# Reshaping a minibinder against a Flammeovirga DUF2384 protein

A surface that mixes oily and charged groups poses two chemical problems at once. A binder must cover the nonpolar side chains closely enough to exclude water, while offering partners to the charges it partly buries. The site studied here, on a DUF2384 domain-containing protein from Flammeovirga, was such a surface, built from helices and adjoining loops.

Target sequence: MIIESEFKIRSRKKNVYSFEDIGIHWENDFDIVNIINESTAPITIVEYIIKLYNFSTKDYDKFFNIKYTTYKDRKNKNEKANHHILSNAIALKEIYDLGLSTFGDKDKFMHWLGKKNIAMGGTSPKDILHTDSGRNIVLETLHRIEYGMFA

Starting 92-residue minibinder: SEHMYRARNVDTDQVERILKRYEGDPRYREAVRRVREALARYREAIDGDDDEDIAKAFAALVNALLDLDLAIDKGGDEDEELSELLSILLMM

Structure prediction before any mutation:
Amino acid sequence: MIIESEFKIRSRKKNVYSFEDIGIHWENDFDIVNIINESTAPITIVEYIIKLYNFSTKDYDKFFNIKYTTYKDRKNKNEKANHHILSNAIALKEIYDLGLSTFGDKDKFMHWLGKKNIAMGGTSPKDILHTDSGRNIVLETLHRIEYGMFA
Amino acid sequence: SEHMYRARNVDTDQVERILKRYEGDPRYREAVRRVREALARYREAIDGDDDEDIAKAFAALVNALLDLDLAIDKGGDEDEELSELLSILLMM
């Protein structure tokens, strides 16, 4: 049982994640499964993530397997995000929110994200964000950093 | 635990060497000052036996070092020793 004050670093007893513009939020893996299976999230969730990270137009393809011109066409048609896109966006949002929480500052988080790391074979956390395995590694690293800062 | 071992064993002489490289540069004066404050507090904490106090002082020192690294980067410079130290300290 977690004492209510143990996680008082500006958040509650546990993290709640959301896409603010479309009213989707989650706390756990079951929420994520329900969102993926039941949500009709708009394709604009892609652009939301790209802007959040200050990524470029080529990163649409890198992170979501959608060329920017194709994205614009799908956006103009009001298309929905498929399950793969939604799953990636959720993972990237969790990493972003945890990174801000861990470092307390966007500039510090973004700096860490771009810094080469010997334990990651000389790559940066940013360099591996486009893969499922890489996102899991980054997420676990952020959790360990946050745990060590408040343990 | 492995984290507490790392938190107790920061190479403070290395931190001091890094600080000496930048203490004469007005661009980094505030960041250097914050690291020195956190370093002094860290040294006090590791003389004690309170793991929570040590962990808090360690976190403050790491945050201050990251602020310095960010300032150096914004100044158009790089410090490989500081980058490697931070990789070790934030590396988990």
């Amino acid at each position: 049982m977690i004492i209510e004050s143990e996680f008082k670093i500006r958040s509650r007893k546990k993290n709640v994640y959301s896409f603010e513009d479309i009213g989707i939020h989650w706390e756990n893996d079951f929420d994520i499964v329900n969102i993926i299976n039941e949500s009709t999230a708009p394709i604009t969730i892609v652009e939301y993530i790209i802007k959040l990270y200050n990524f470029s137009t080529k990163d649409y393809d890198k992170f979501f397997n959608i060329k920017y011109t194709t994205y614009k066409d799908r956006k103009n048609k009001n298309e929905k995000a498929n399950h793969h896109i939604l799953s990636n966006a959720i993972a990237l949002k969790e990493i972003y929110d945890l990174g801000l929480s861990t470092f307390g500052d966007k500039d510090k988080f973004m700096h860490w994200l771009g810094k080469k790391n010997i334990a990651m074979g000389g790559t940066s956390p940013k360099d591996i964000l486009h893969t499922d395995s890489g996102r899991n590694i980054v997420l676990e690293t952020l959790h360990r950093i946050e745990y060590g800062m408040f343990a | 635990s492995e984290h507490m071992y790392r938190a107790r064993n920061v190479d403070t002489d290395q931190v001091e060497r890094i600080l000496k490289r930048y203490e004469g540069d007005p661009r980094y004066r505030e960041a250097v000052r914050r690291v020195r404050e956190a370093l002094a507090r860290y040294r006090e904490a590791i003389d004690g036996d309170d793991d929570e106090d040590i962990a808090k002082a360690f976190a403050a020192l790491v945050n201050a070092l990251l602020d310095l690294d960010l300032a150096i980067d914004k100044g158009g410079d790089e410090d490989e020793e500081l980058s490697e130290l931070l990789s070790i300290l934030l590396m988990m």

All structures and outcomes described here were computed from models of the binding interface, and none was measured.

The binder initially engaged the target mainly through its fourth helix, which lay along the target's Phe103, Asp107, Lys108 and His111. Its fifth helix reached the target's Lys115, Ala119 and Ile145, while His3, in its first helix, met the target's Gly148. Each candidate was made from the best design so far and compared with it.

## L70P, D73E and M91Q

Together, L70P, D73E and M91Q were predicted to weaken affinity greatly. The binder's Leu70 had rested against the target's Asp107 and His111, Asp73 against His111, and Met91 against Ala119. The candidate had no reliable bound arrangement. Proline lacks a backbone amide hydrogen and may have distorted the fourth helix, although the swaps could not be judged separately.

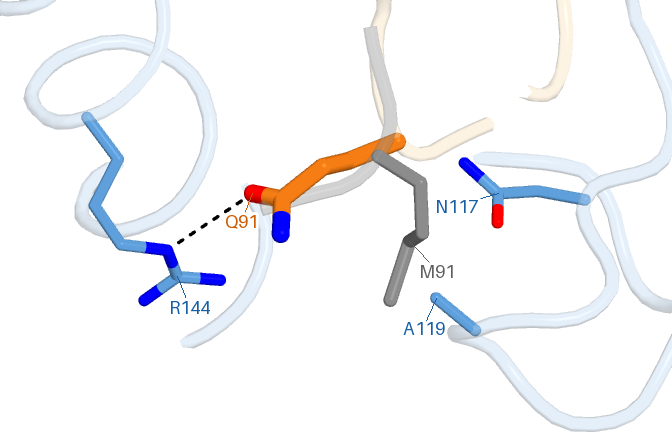
M91Q near the target's Asn117, Ala119 and Arg144, with the old side chain gray, the new one orange and target residues blue. In every panel, a dashed line is a polar contact in that particular model; the text goes by what most predictions agree on, which may be fewer bonds.

## A59L, L66K, D67E and D73E

The candidate carrying A59L, L66K, D67E and D73E was expected to be a far weaker binder, and could not be placed with confidence. Ala59 had touched the target's Met149, Leu66 had covered its Phe103 and Lys108, and Asp67 had formed a salt bridge with that lysine. Lysine at binder position 66 plausibly put a positive charge on a nonpolar patch, beside another positive charge.

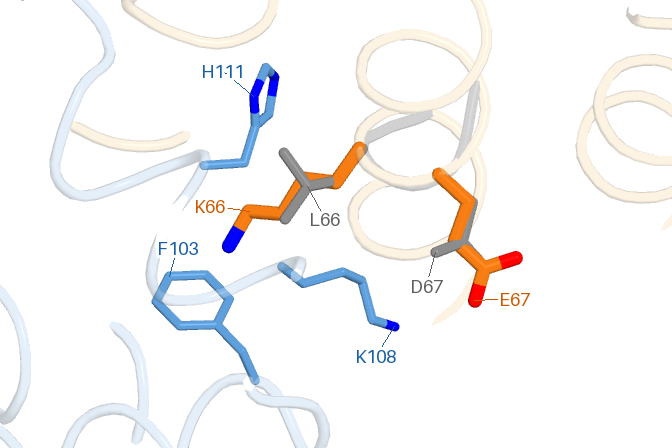
L66K and D67E, overlaid on the earlier pose, near the target's Phe103, Lys108 and His111.

## L70K and L90F

With L70K and L90F, the binder was predicted to hold the target much more loosely, and its position became uncertain. Both leucines had made close contacts, Leu70 with the target's Asp107 and His111 and Leu90 with its Ile145. Lysine may have been a poor cover for the first surface, or phenylalanine too bulky for the second.

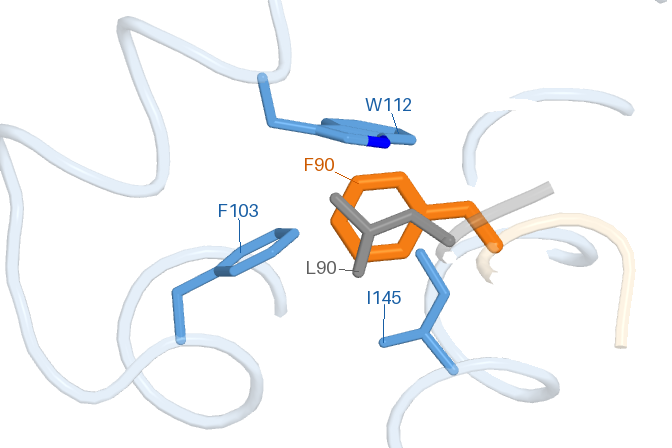
L90F near the target's Phe103, Trp112 and Ile145.

## N63E, L66M, D67Y and D73N

Combining N63E, L66M, D67Y and D73N gave a candidate computed to fall far short of the best design so far. Asn63 had only grazed the target's Phe103, Lys108 and Met149, and methionine kept position 66 nonpolar. Tyrosine, however, could not reproduce the charge pairing of Asp67 with the target's Lys108. That was a possible cause, but no dependable complex emerged to test it.

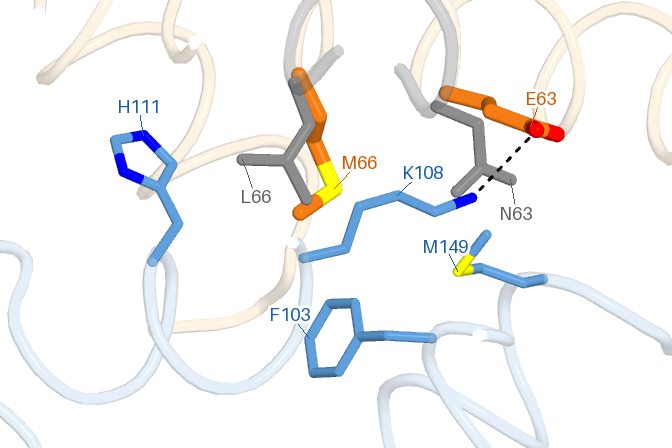
L66M and N63E near the target's Phe103, Lys108, His111 and Met149.

## A55N, L66K, D67A and M91Q

The swaps A55N, L66K, D67A and M91Q sharply lowered predicted affinity, leaving the binding mode unresolved. Ala55 had merely brushed the target's Gly148, and Met91 had lain on its Ala119. The middle pair of swaps changed the surroundings of the target's Lys108, removing an acidic partner and adding a like charge, which probably made association harder.

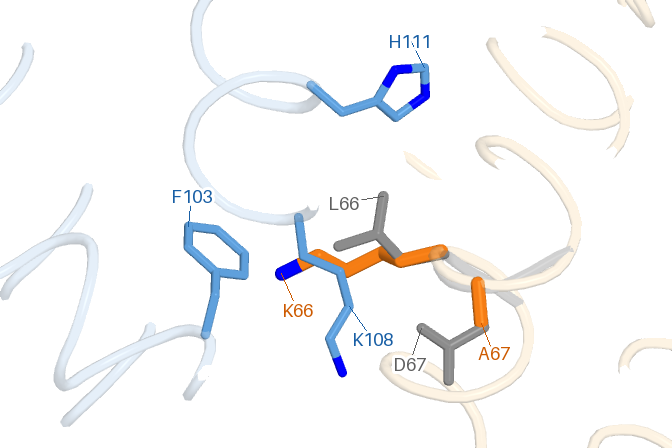
L66K and D67A, overlaid on the earlier pose, near the target's Phe103, Lys108 and His111.

## L70D, S83V and S87M

Against the best design so far, the L70D, S83V and S87M candidate was predicted to be much the weaker binder, with no convincing placement. Aspartate put an acid where Leu70 had touched the target's acidic Asp107, and valine removed the hydroxyl through which Ser83 had bonded to its Lys115. Either could have mattered. Ser87 had only skimmed the target's loop from Lys116 to Ile118.

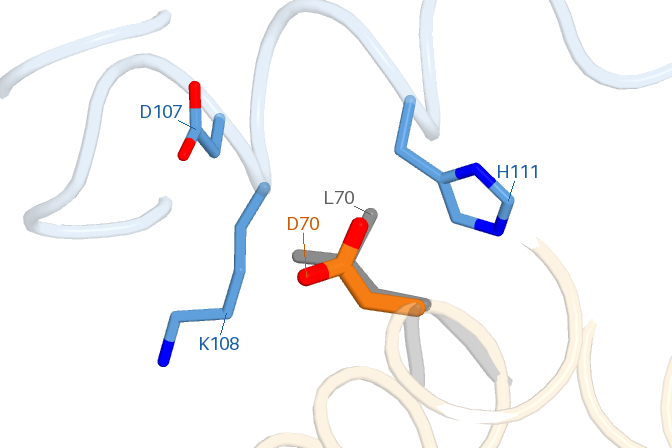
L70D, overlaid on the earlier pose, near the target's Asp107, Lys108 and His111.

## N63A and D73T

With N63A and D73T, the binder was expected to hold the target about as tightly as before. Ala63 retained only a faint contact with the target's Lys108, and Thr73 lay against its His111 as aspartate had. Elsewhere, the binder's Met92 settled onto the target's Trp112 and Asn117. Neither original side chain appeared essential, and the swaps were not kept.

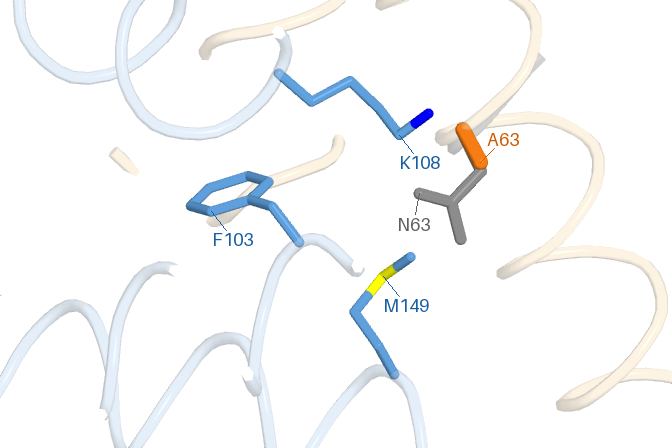
N63A near the target's Phe103, Lys108 and Met149.

## D67E, D73P and M91Y

The D67E, D73P and M91Y candidate performed much like the best design so far in the predictions. Glu67 preserved the salt bridge to the target's Lys108. Tyr91 hydrogen-bonded to its Trp112 and Asn117 and also lay against Ala119 and Thr141. However, Pro73 made no lasting contact, the binder's Asp69 no longer pressed against the target's His111, and Lys74 lost its salt bridge to Asp107. Gains and losses may have cancelled, and the starting design was retained.

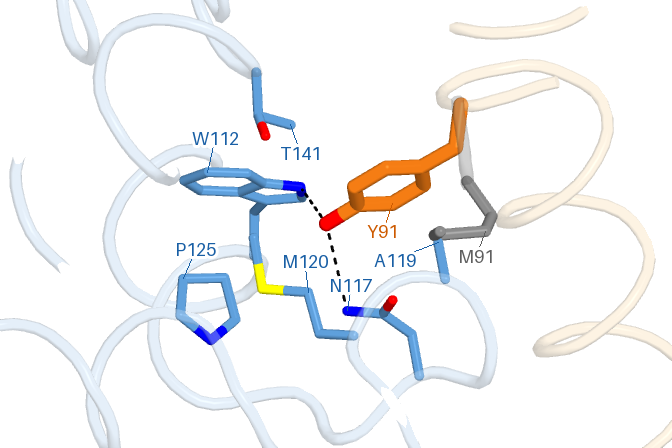
M91Y near the target's Trp112, Asn117, Ala119 and Thr141.

## A55K, D67R, M91Q and M92L

Introducing A55K, D67R, M91Q and M92L caused a large predicted loss of affinity, and the complex could not be modelled reliably. Ala55 and Met92 had been marginal contacts, while Met91 had touched the target's Ala119. Arginine reversed the charge facing the target's Lys108, presumably turning attraction into repulsion, though glutamine at position 91 may also have contributed.

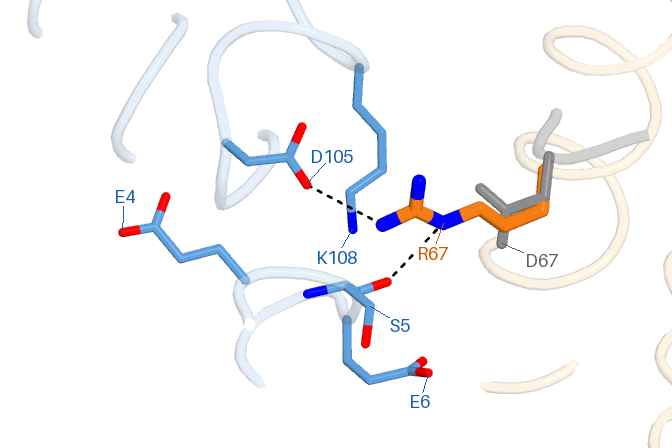
D67R near the target's Glu6, Asp105 and Lys108.

## K74F, L90K and M92T

The candidate with K74F, L90K and M92T was computed to be a far weaker binder and found no well-defined position. Phenylalanine could not maintain the salt bridge from Lys74 to the target's Asp107, and lysine brought a charge to where Leu90 had met its Ile145. Burying that charge was probably costly. Met92 had only brushed the target's Arg144.

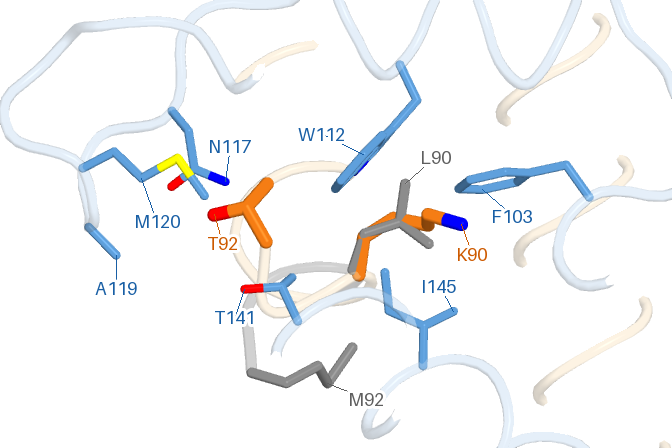
L90K and M92T, overlaid on the earlier pose, near the target's Phe103, Trp112, Thr141 and Ile145.

## N63D, L66F and L90S

With N63D, L66F and L90S, modelled binding was about as tight as before. Asp63 formed a salt bridge with the target's Lys108, and Phe66 extended leucine's contacts to its His111 and Trp112. The binder's Ser87 and Ile88 also engaged the target's Ile118. In exchange, Ser90 left the target's Ile145 and Ala59 left its Met149. The new contacts may have offset these losses, and the swaps were set aside.

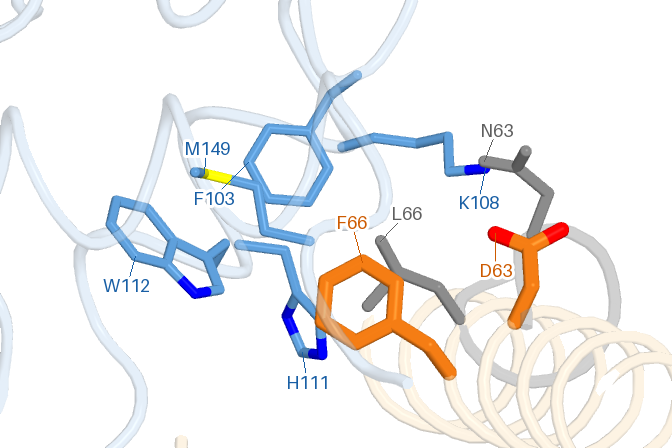
L66F and N63D near the target's Phe103, Lys108, His111 and Trp112.

## A59P, L70I and S87Q

The A59P, L70I and S87Q candidate was predicted to outperform the starting design. Pro59 kept the contact with the target's Met149, and Ile70 lay against its Lys108 and His111, where leucine had met Asp107 and His111. Gln87 hydrogen-bonded to the backbone of the target's Lys116 and Ile118, which serine had only skimmed. The binder's Asn63 also closed on the target's Lys108, and Met92 on its Trp112 and Asn117. Glutamine's longer reach offered a plausible explanation, although it was not isolated. This became the best design so far.

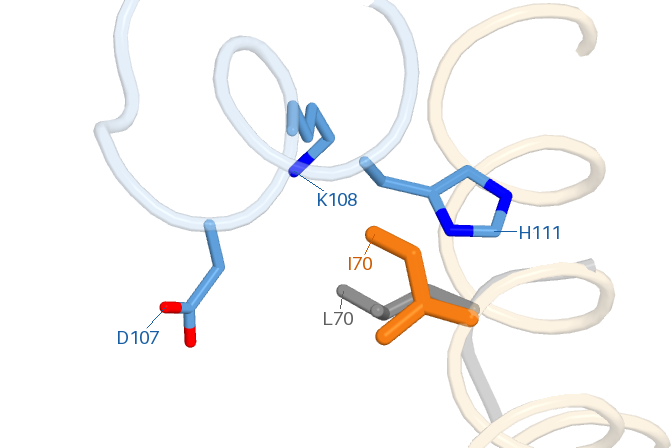
L70I near the target's Asp107, Lys108 and His111.

## E78Q, L90V and M92L

Adding E78Q, L90V and M92L weakened predicted affinity, so they were discarded. Val90 still touched the target's Ile145 but no longer reached Met149. Leu92 only grazed the target's Thr141, whereas methionine had lain against Trp112, Asn117 and Ile145. Gln78, in a binder loop, gained a faint contact with the target's Lys115, and Gln87 settled against Asn117. These gains apparently did not offset the reduced nonpolar coverage.

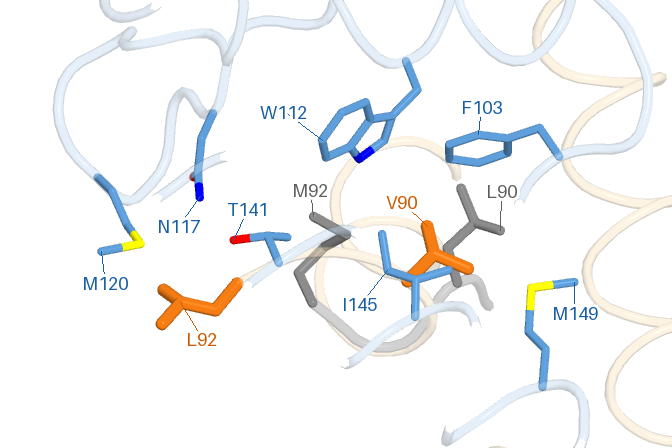
M92L and L90V near the target's Trp112, Asn117, Ile145 and Met149.

## N63A and M91L

The N63A and M91L candidate was expected to be a stronger binder than the best design so far, and replaced it. Ala63 touched the target's Lys108 more lightly than asparagine had. Leu91 brushed its Arg144, as methionine had by this stage, and also Gly148. These contacts did not explain the gain. Alanine's preference for helices might have helped, but N63A had brought no net benefit alongside D73T.

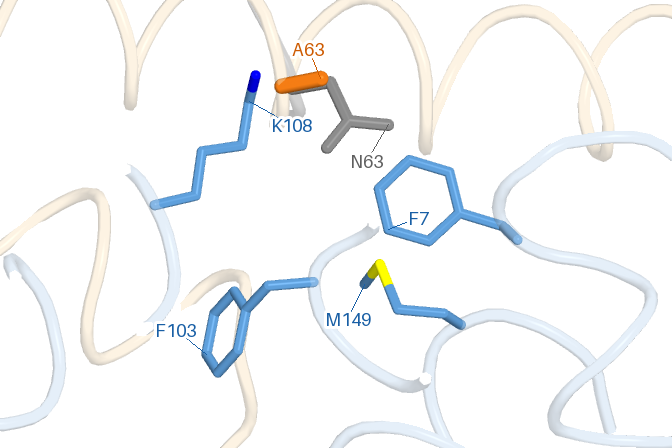
N63A near the target's Phe103, Lys108 and Met149.

## A63V, D67Y, L90M and M92T

With A63V, D67Y, L90M and M92T, binding was predicted to be much looser, and no trustworthy arrangement emerged. Asp67 had paired with the target's Lys108, despite lying near its like-charged Asp105, and tyrosine again removed that pairing. The other swaps put a branched side chain near that lysine and altered the residues covering the target's Ile145, so the cause remained ambiguous.

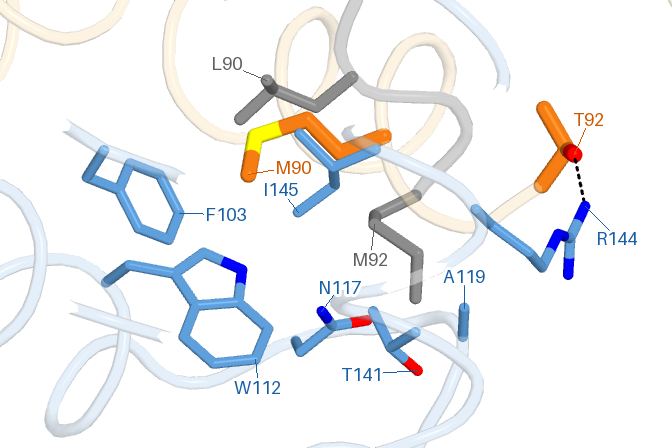
L90M and M92T near the target's Phe103, Asn117, Thr141 and Ile145.

## L66M, D67Y, D69G and M92D

The L66M, D67Y, D69G and M92D candidate was computed to underperform badly and could not be positioned reliably. Asp69 had hydrogen-bonded to the target's His111 and formed a salt bridge with its Lys115. Glycine could do neither and may have loosened the helix. With Asp67 also gone, both target lysines lost their acidic partners, while Asp92 brought charge to where methionine had covered the target's Ile145.

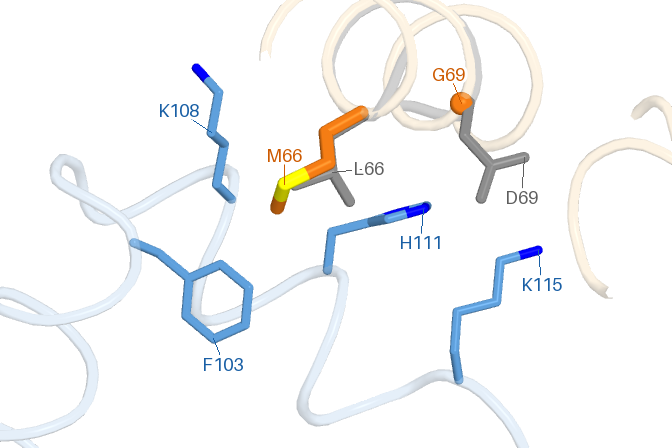
L66M and D69G, overlaid on the earlier pose, near the target's Phe103, Lys108, His111 and Lys115.

## L66M, D73T, E84R and M92G

Together, L66M, D73T, E84R and M92G improved predicted affinity and were kept. Met66 covered the target's Phe103 and Lys108 as leucine had, suggesting that the earlier losses involving L66M arose from accompanying swaps. Thr73 only brushed the target's His111 and Lys115, and position 84 still made no stable contact. Gly92 gave up methionine's contacts, and Gln87 eased off the target's Ile118. Meanwhile, the binder's Ser83 regained its hydrogen bond to the target's Lys115, and Leu91 settled against Arg144. The fifth helix may have seated better, but no single swap could be credited.

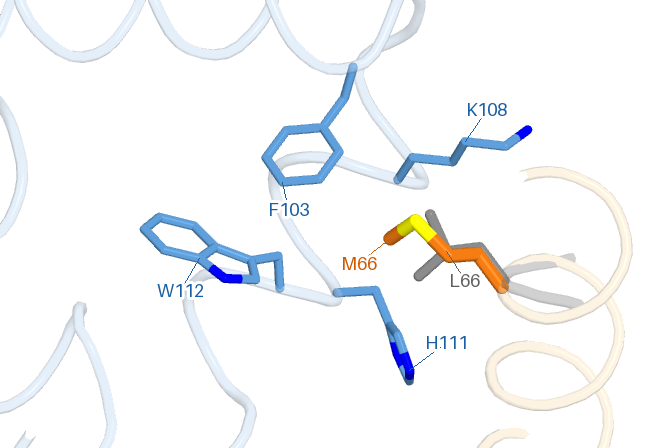
L66M near the target's Phe103, Lys108, His111 and Trp112.

## What the target asks of a binder

The best design overall carried A59P, N63A, L66M, L70I, D73T, E84R, S87Q, M91L and M92G. It had a confidently modelled interface and was predicted to bind far better than the starting design.

Final sequence: SEHMYRARNVDTDQVERILKRYEGDPRYREAVRRVREALARYREAIDGDDDEDIAKAFPALVAALMDLDIAITKGGDEDEELSRLLQILLLG

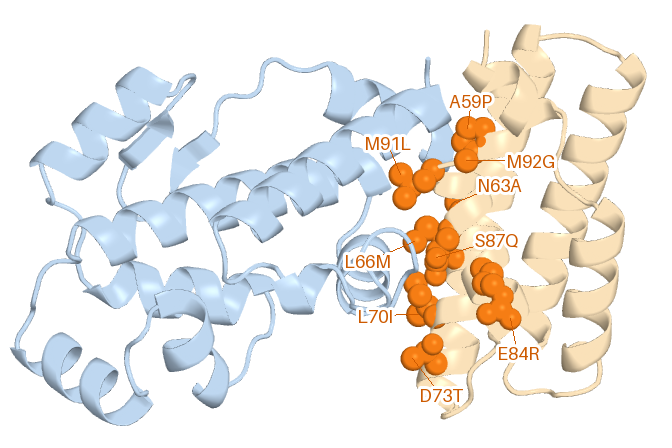
The whole final complex, with the target pale blue, the binder pale orange and side chains that differ from the start as orange spheres.

The predictions favored nonpolar side chains at binder position 66, over the target's Phe103 and Lys108, and at position 70, against its His111. Leucines at 90 and 91 covered the target's Ile145 and its neighbors, while Phe58, Pro59 and Val62 surrounded its Met149 and His3 rested on Tyr147 and Gly148. Among polar contacts, the models favored an acid at 67 for the target's Lys108, Asp69 for its His111 and Lys115, Ser83 for Lys115, and Gln87 for the loop backbone. Positions 73 and 92 could give up their contacts.

Large predicted losses accompanied every candidate with lysine at 66 or 90, proline or a charge at 70, a non-acidic residue at 67, or glutamine at 91. Because the swaps always came in groups, these remained associations. Overall, the predictions favored closely fitting nonpolar cover, bordered by acids facing the target's lysines and hydrogen bonds to its loop.